# A helical minibinder against ribosomal protein uS19

The starting design was a 90-residue minibinder that laid its first two helices against small ribosomal subunit protein uS19. Helix 1 ran from the target's C-terminal loop toward an exposed strand, while helix 2 crossed that strand and reached the neighbouring loops.

Target sequence: MARSIKKGPFADKHLTKKVEDANKGNKKSVIKTWSRRSTILPDFVGHTFAVHNGRKFVPVFVTENMVGHKLGEFAPTRTFHGHSAEKKAAAAPGPAKK

Starting binder: DEREFRRAFKIQLRDMIEYLRRHPEDRSAIEHVARYIDVRVEVYRDDADSPEGRAFYRAIRELQRRIRRARDAREVIELLREFLRRYLEQ

Structure prediction before any mutation:
């Protein structure tokens, strides 16, 4: 529940702070984040983020056409449950069970 | 899905090439591109179990080394284009 209270413009404050610090020219490091819900702001353009997809960090280089979208849209998750489960259910019953 | 990760990589390499071409004034762009490749090396390090996976990992590491030595955006653009042609657009 704690995250829902911070709904405003939908950019995590730690994320926007890191971008602001990078834009001041101090350090040019990858910006690691779990904030898949953060909206990509204009100040993010030209930066590389490492966005966690539930298993590993996936790099995202932000361009202008990404502004307004969410970071998570560009760091796809690897799940086997959405699509593969339906196909496996359509297959013959698994004879692996004795 | 591995195909999805490689497609995303291909798209992002093209995005970086276009960004570098359109923003010659952005002196930090090369660094951010280098950091993108750094993370891609990490992504593929764990997938180097097959001969094909190890070859791809070595190719990304070589790209990483070349970008670190690049002196300007034109060199980086050429490196990214070469990698696209050889490994992702076949």
């Amino acid at each position: 529940m704690a995250r829902s209270i911070k709904k405003g413009p939908f950019a995590d404050k730690h994320l926007t702070k890191k971008v602001e610090d990078a834009n001041k020219g101090n350090k040019k490091s990858v910006i690691k984040t779990w904030s898949r819900r953060s909206t990509i702001l204009p100040d993010f353009v030209g930066h590389t983020f490492a966005v966690h997809n539930g298993r590993k960090f996936v790099p995202v280089f932000v361009t202008e056409n990404m502004v307004g979208h969410k970071l998570g849209e560009f760091a796809p998750t690897r799940t086997f449950h959405g699509h593969s489960a339906e196909k496996k259910a359509a297959a013959a019953p698994g004879p692996a069970k004795k | 899905d591995e195909r999805e990760f490689r497609r995303a990589f291909k798209i992002q390499l093209r995005d970086m090439i276009e960004y570098l071409r359109r923003h010659p004034e952005d002196r930090s762009a090369i660094e951010h591109v280098a950091r993108y490749i750094d993370v891609r090396v990490e992504v593929y390090r764990d997938d180097a179990d097959s001969p094909e996976g190890r070859a791809f990992y070595r190719a990304i590491r070589e790209l990483q080394r070349r970008i670190r030595r690049a002196r300007d955006a034109r060199e980086v653009i050429e490196l990214l284009r070469e990698f696209l042609r050889r490994y992702l657009e076949q």

All structures and changes in binding described here were computed, and none was observed experimentally. Each design was built on the current lead, the best so far, and compared with it.

## The strand from Pro59 to Phe61

The double replacement Q12M/M16L came out far behind in the prediction. The binder's Gln12 and Met16 had both rested on the target's Phe61, with Gln12 also hydrogen-bonding to its backbone. Methionine cannot reproduce that bond, but the model found no reliable pose, and the two replacements could not be judged separately.

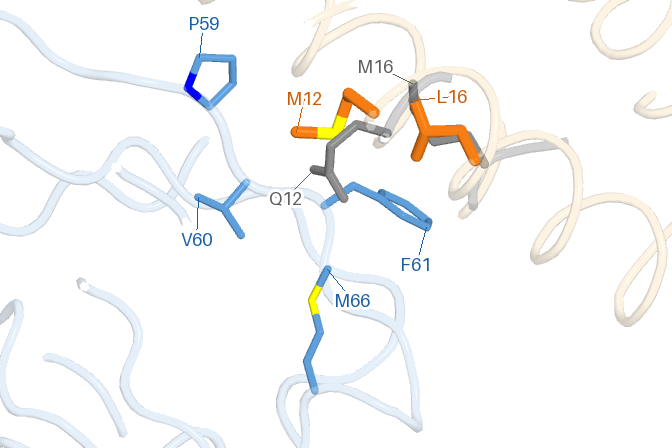
Q12M/M16L laid onto the earlier pose, with old side chains gray, new ones orange, and the target's Pro59, Val60, Phe61 and Met66 blue. Only one of the repeated predictions is pictured each time, with dashes for its possible hydrogen bonds; the text counts only contacts that most of the models share.

V39W was also much less likely to bind, by the model. The binder's Val39 had sat against the target's Val30 and Pro59, and with tryptophan there the complex could not be placed with confidence. The large indole probably needed more room than the site offered.

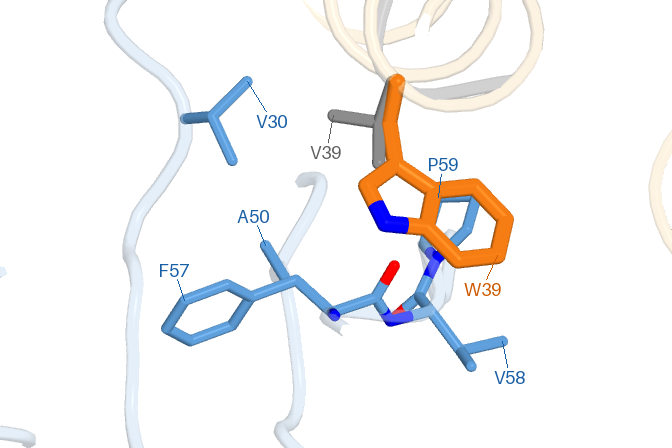
V39W laid onto the earlier pose, near the target's Val30, Phe57 and Pro59.

Y36M was predicted to diminish binding sharply. The binder's Tyr36 had spanned the target's Thr48, Pro59, Val60 and Phe61. The variant gave no dependable pose, suggesting that a flexible methionine could not substitute for the broad, rigid phenol.

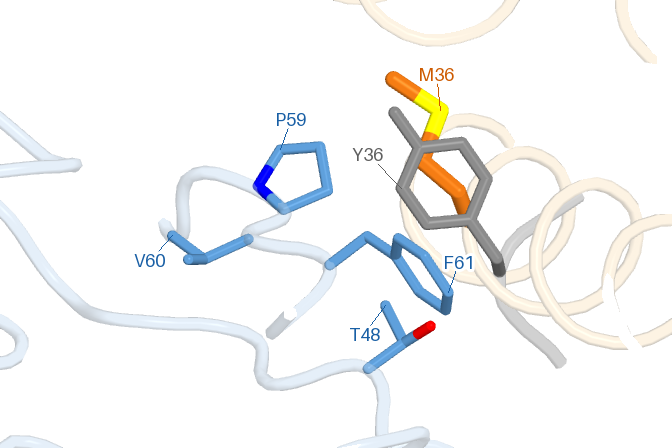
Y36M with the target's Thr48, Pro59, Val60 and Phe61.

## The flanks of the interface

With E4F, predicted binding stayed about the same. The binder's Glu4 had touched the target's Pro76, whereas phenylalanine found no lasting partner. Elsewhere, the binder's Asp47 gained a salt bridge to the target's Lys56. The starting design remained the lead.

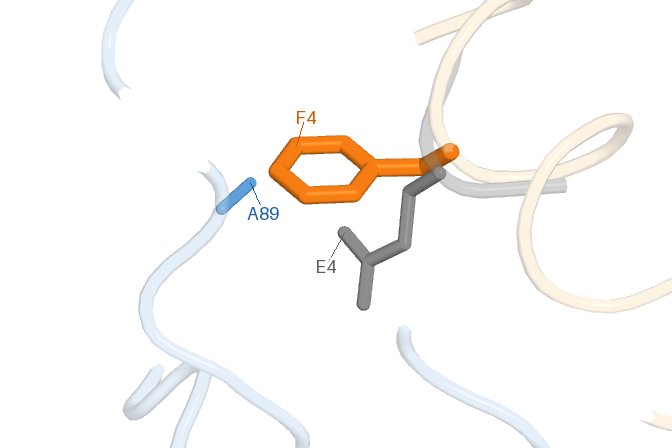
E4F near the target's Ala89, with the old binder laid onto the new pose.

E4A/Y19F came out behind in the prediction. The binder's Ala4 lost the contact with the target's Pro76, while its Phe19 kept the target's Gly46 and Phe61 and added Val45. Since the previous design had tolerated losing Glu4, the missing tyrosine hydroxyl was the likelier cause, though it was not tested alone.

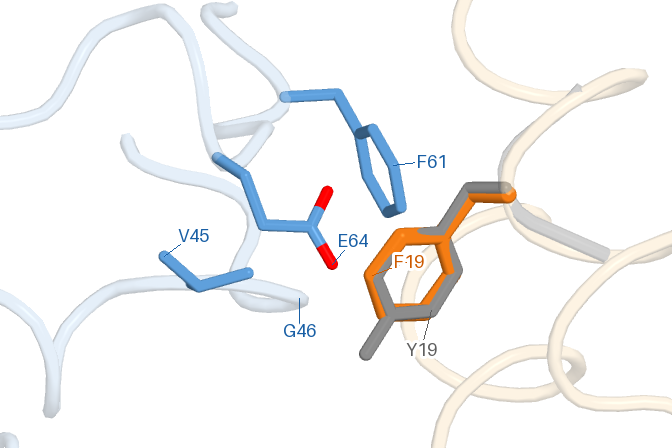
Y19F near the target's Val45, Gly46 and Phe61, with the old binder laid onto the new pose.

The model rated R35D/D47N less likely to bind, and the pose shifted. The binder's Asp35 still met the target's Val30, as arginine had, and also touched Thr48. Its neutral Asn47, however, gave up the salt bridge to the target's Arg78 and only grazed Lys56. Either the lost ion pair or the charge reversal at position 35 could have been responsible.

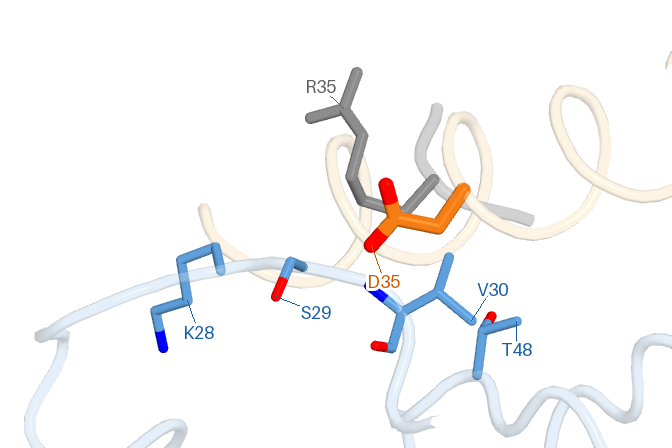
R35D with the target's Lys28, Ser29, Val30 and Thr48.

## Helix 2 along Thr48 and Pro59

H32S was predicted to boost binding and became the current lead. The binder's His32 had lain against the target's Gly46, His47 and Phe61, with a hydrogen bond from its own backbone to Thr48. Serine kept that bond and the Phe61 contact, and touched the target's Lys28. Its hydroxyl also hydrogen-bonded to the backbone of Gly46 and Thr48 and to the Thr48 side chain. The small polar residue apparently fitted among partners that the imidazole had mostly just covered.

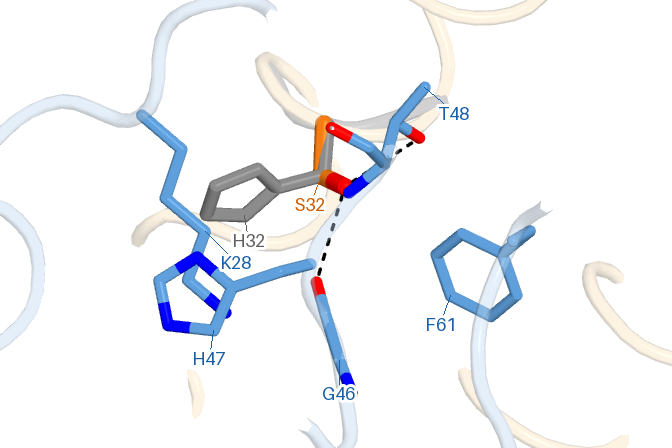
H32S with the target's Lys28, Gly46, His47, Thr48 and Phe61.

Y36F/V39M fell behind this lead in the prediction. The binder's Phe36 retained all of tyrosine's packing partners, and its Met39 reached beyond the target's Val30 and Pro59 to Ala50 and Phe57. The binder's Asp47 also paired with the target's Lys56. These added contacts did not explain the setback, and this design could not assign it to either replacement.

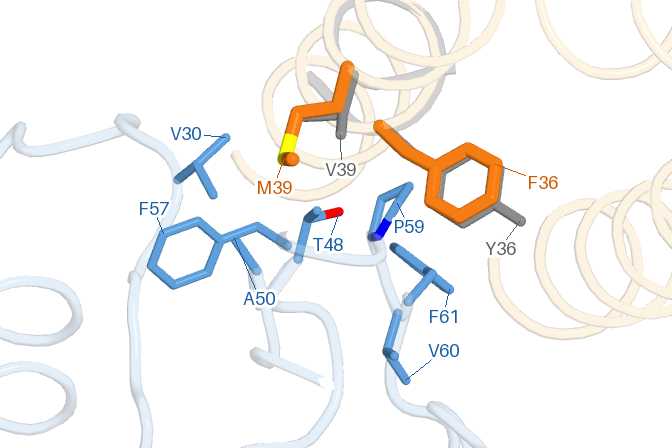
Y36F/V39M near the target's Val30, Thr48, Phe57, Pro59 and Phe61, with the old binder laid onto the new pose.

## The binder's N-terminus and the packing along helix 2

D1S/V33I came out ahead in the prediction and took over as the lead, carrying H32S with it. The binder's Asp1 had only brushed the target's Arg78, whereas Ser1 made a backbone-to-backbone hydrogen bond with the target's Thr77. At binder position 33, isoleucine's extra carbon turned a marginal contact with the target's Phe61 into real packing. The binder's Glu2 also gained a salt bridge to the target's Arg78, and its Ala8 settled against Pro76. Either replacement, or both, may have supplied the gain.

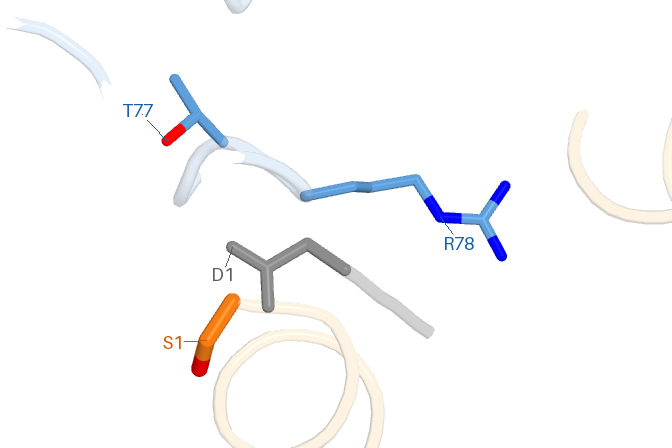
D1S near the target's Thr77 and Arg78, with the old binder laid onto the new pose.

On its own, V39M was predicted to diminish binding. Methionine again added the target's Ala50 and Phe57 to valine's contacts, but the binder's Ser1 lost its bond to the target's Thr77, and its Ala8 left Pro76. Together with the tryptophan result, this suggested that extra bulk here disturbed the seating of the whole binder.

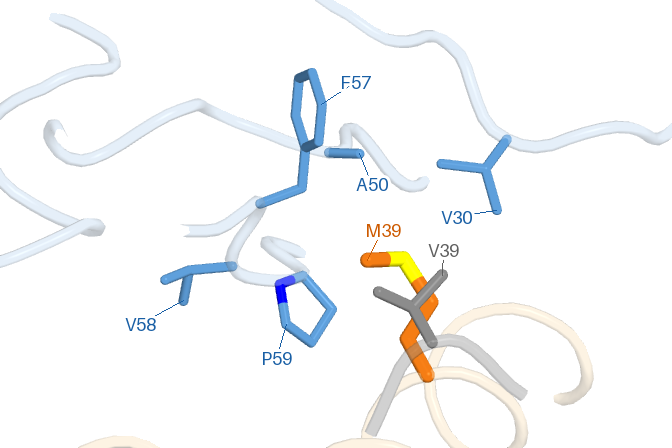
V39M with the target's Val30, Ala50, Phe57 and Pro59.

## The rim near Lys28 and Val45

S28A left the prediction essentially unchanged, and the lead was kept. Like serine, alanine rested against the target's Lys28, so the binder's hydroxyl seemed dispensable here.

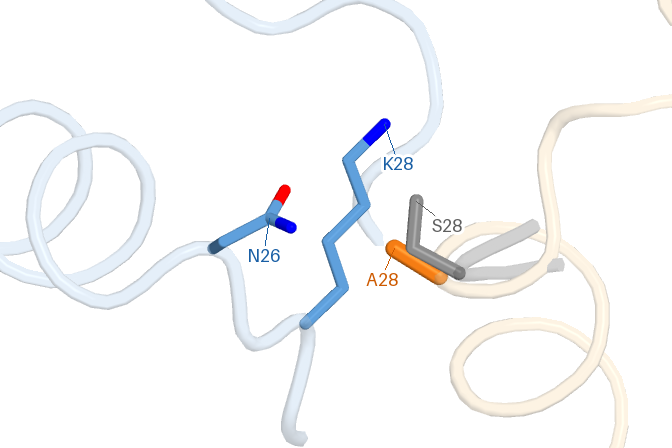
S28A with the target's Asn26 and Lys28.

Y19H/E31D was less likely to bind, by the model. In the current lead, the binder's Tyr19 covered the target's Val45, Phe61 and Thr63, but histidine reached only Phe61. The binder's Asp31 packed against the target's Lys28, which glutamate had scarcely met. The reduced coverage at position 19 was a plausible cause, although the pairing left that unproven.

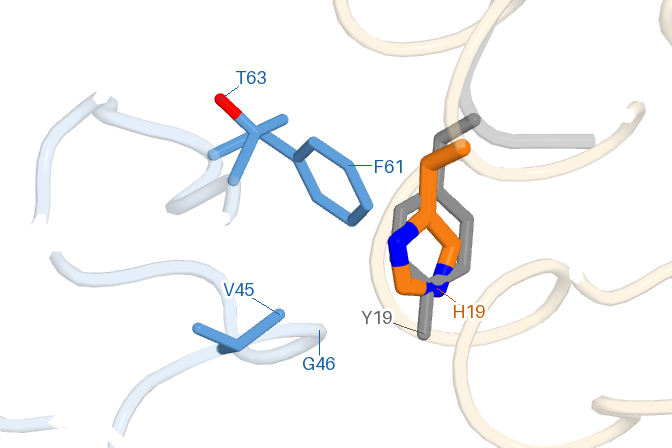
Y19H with the target's Val45, Gly46, Phe61 and Thr63.

## Around Arg78

The prediction put F5V behind the lead. The binder's Phe5 had packed against the target's Val58 and Arg78, and the shorter valine held neither. The pose moved, and the binder's Ser1, Glu2 and Ala8 lost their respective contacts with the target's Thr77, Arg78 and Pro76. The ring probably anchored this end of helix 1.

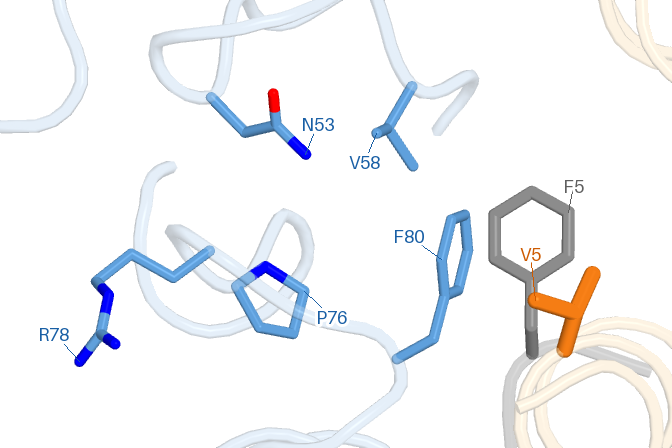
F5V with the target's Val58, Pro76, Arg78 and Phe80.

Y44H made no appreciable difference to predicted binding and was not kept. The binder's Tyr44 had only skimmed the target's Arg78, and histidine made no persistent contact. The binder's Ser1 also lost its bond to the target's Thr77, suggesting that this bond alone was not decisive.

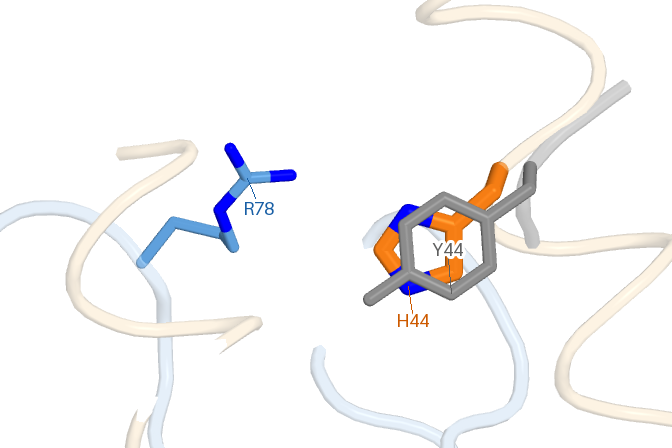
Y44H with the target's Arg78.

## The middle of helix 2

S28A/Y36F came out behind in the prediction. The binder's Ala28 drifted off the target's Lys28, its Phe36 kept tyrosine's partners, and its Gln12 gained a contact with the target's Val60. Because S28A alone had been neutral, the result pointed to the Tyr36 hydroxyl, though the contacts did not reveal its role.

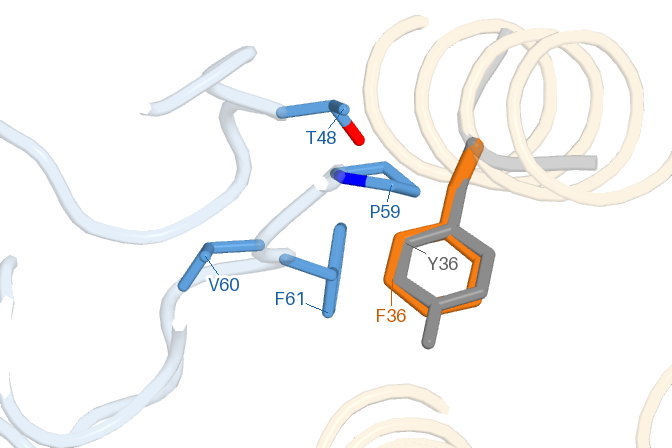
Y36F with the target's Thr48, Pro59, Val60 and Phe61.

I37L made the binder far less likely to bind, by the model. Neither side chain held a steady contact with the target, yet the binder's Ser1 lost its bond to the target's Thr77, Glu2 its salt bridge to Arg78, and Phe5 its packing on Val58. The different branching may have disturbed how the binder's helices packed together.

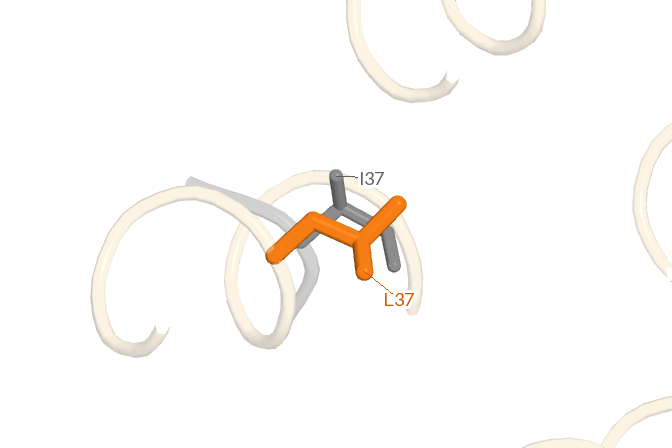
I37L, with the old binder laid onto the new pose and no target residue close enough to draw.

R35A/V39M was predicted to diminish binding. The binder's Ala35 kept the target's Val30 but lost Ser29, while its Met39 again extended to the target's Ala50 and Phe57. The pose shifted, bringing the binder's Asp15 onto the target's Thr63 and breaking the same Ser1, Glu2 and Phe5 contacts as in the previous design. V39M had been unfavorable alone, so the effect of R35A remained uncertain.

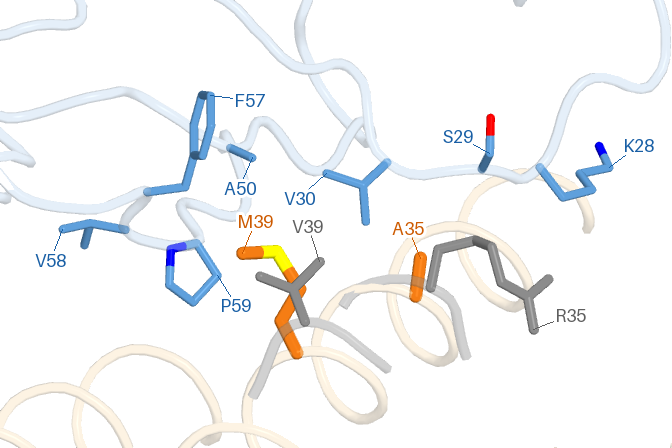
R35A/V39M with the target's Ser29, Val30, Ala50, Phe57 and Pro59.

## What uS19 wants from a binder

The best design carried D1S/H32S/V33I. It came out far ahead of the start in the prediction, with a confidently modelled interface.

Final binder: SEREFRRAFKIQLRDMIEYLRRHPEDRSAIESIARYIDVRVEVYRDDADSPEGRAFYRAIRELQRRIRRARDAREVIELLREFLRRYLEQ

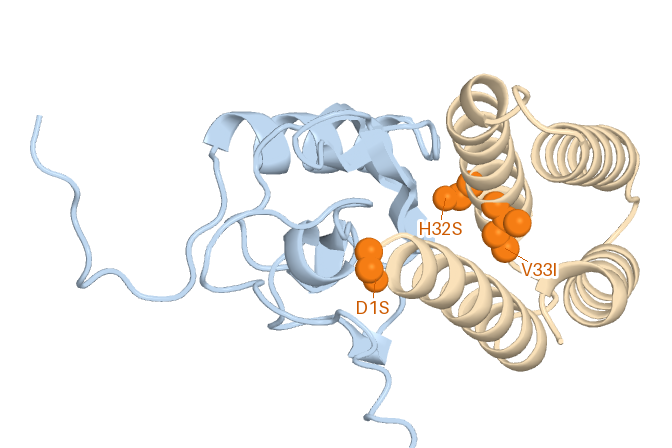
The final complex, with the target pale blue, the binder pale orange, and side chains differing from the start as orange spheres.

The predictions favored enclosing the target's Phe61 with the binder's Gln12, Met16, Tyr19, Ile33 and Tyr36, combining nonpolar packing with glutamine's hydrogen bond to the target backbone. Tyrosine was preferred at position 36 and probably at 19. Beside the target's Gly46 and Thr48, binder position 32 did better with a small hydrogen-bonding serine, while position 39 suited a compact valine against the target's Val30 and Pro59.

At the other end, the favored arrangement placed the binder's aromatic Phe5 against the target's Val58 and Arg78. The acidic Glu2 and Asp47 paired with that arginine, and the binder's Asp46 with the target's Lys56. Binder positions 4, 28 and 44 each tolerated a replacement. The predictions argued against enlarging Val39, shrinking Phe5, removing the ring or hydroxyl of Tyr36, and swapping Ile37 for leucine, even though that residue made no steady contact with the target.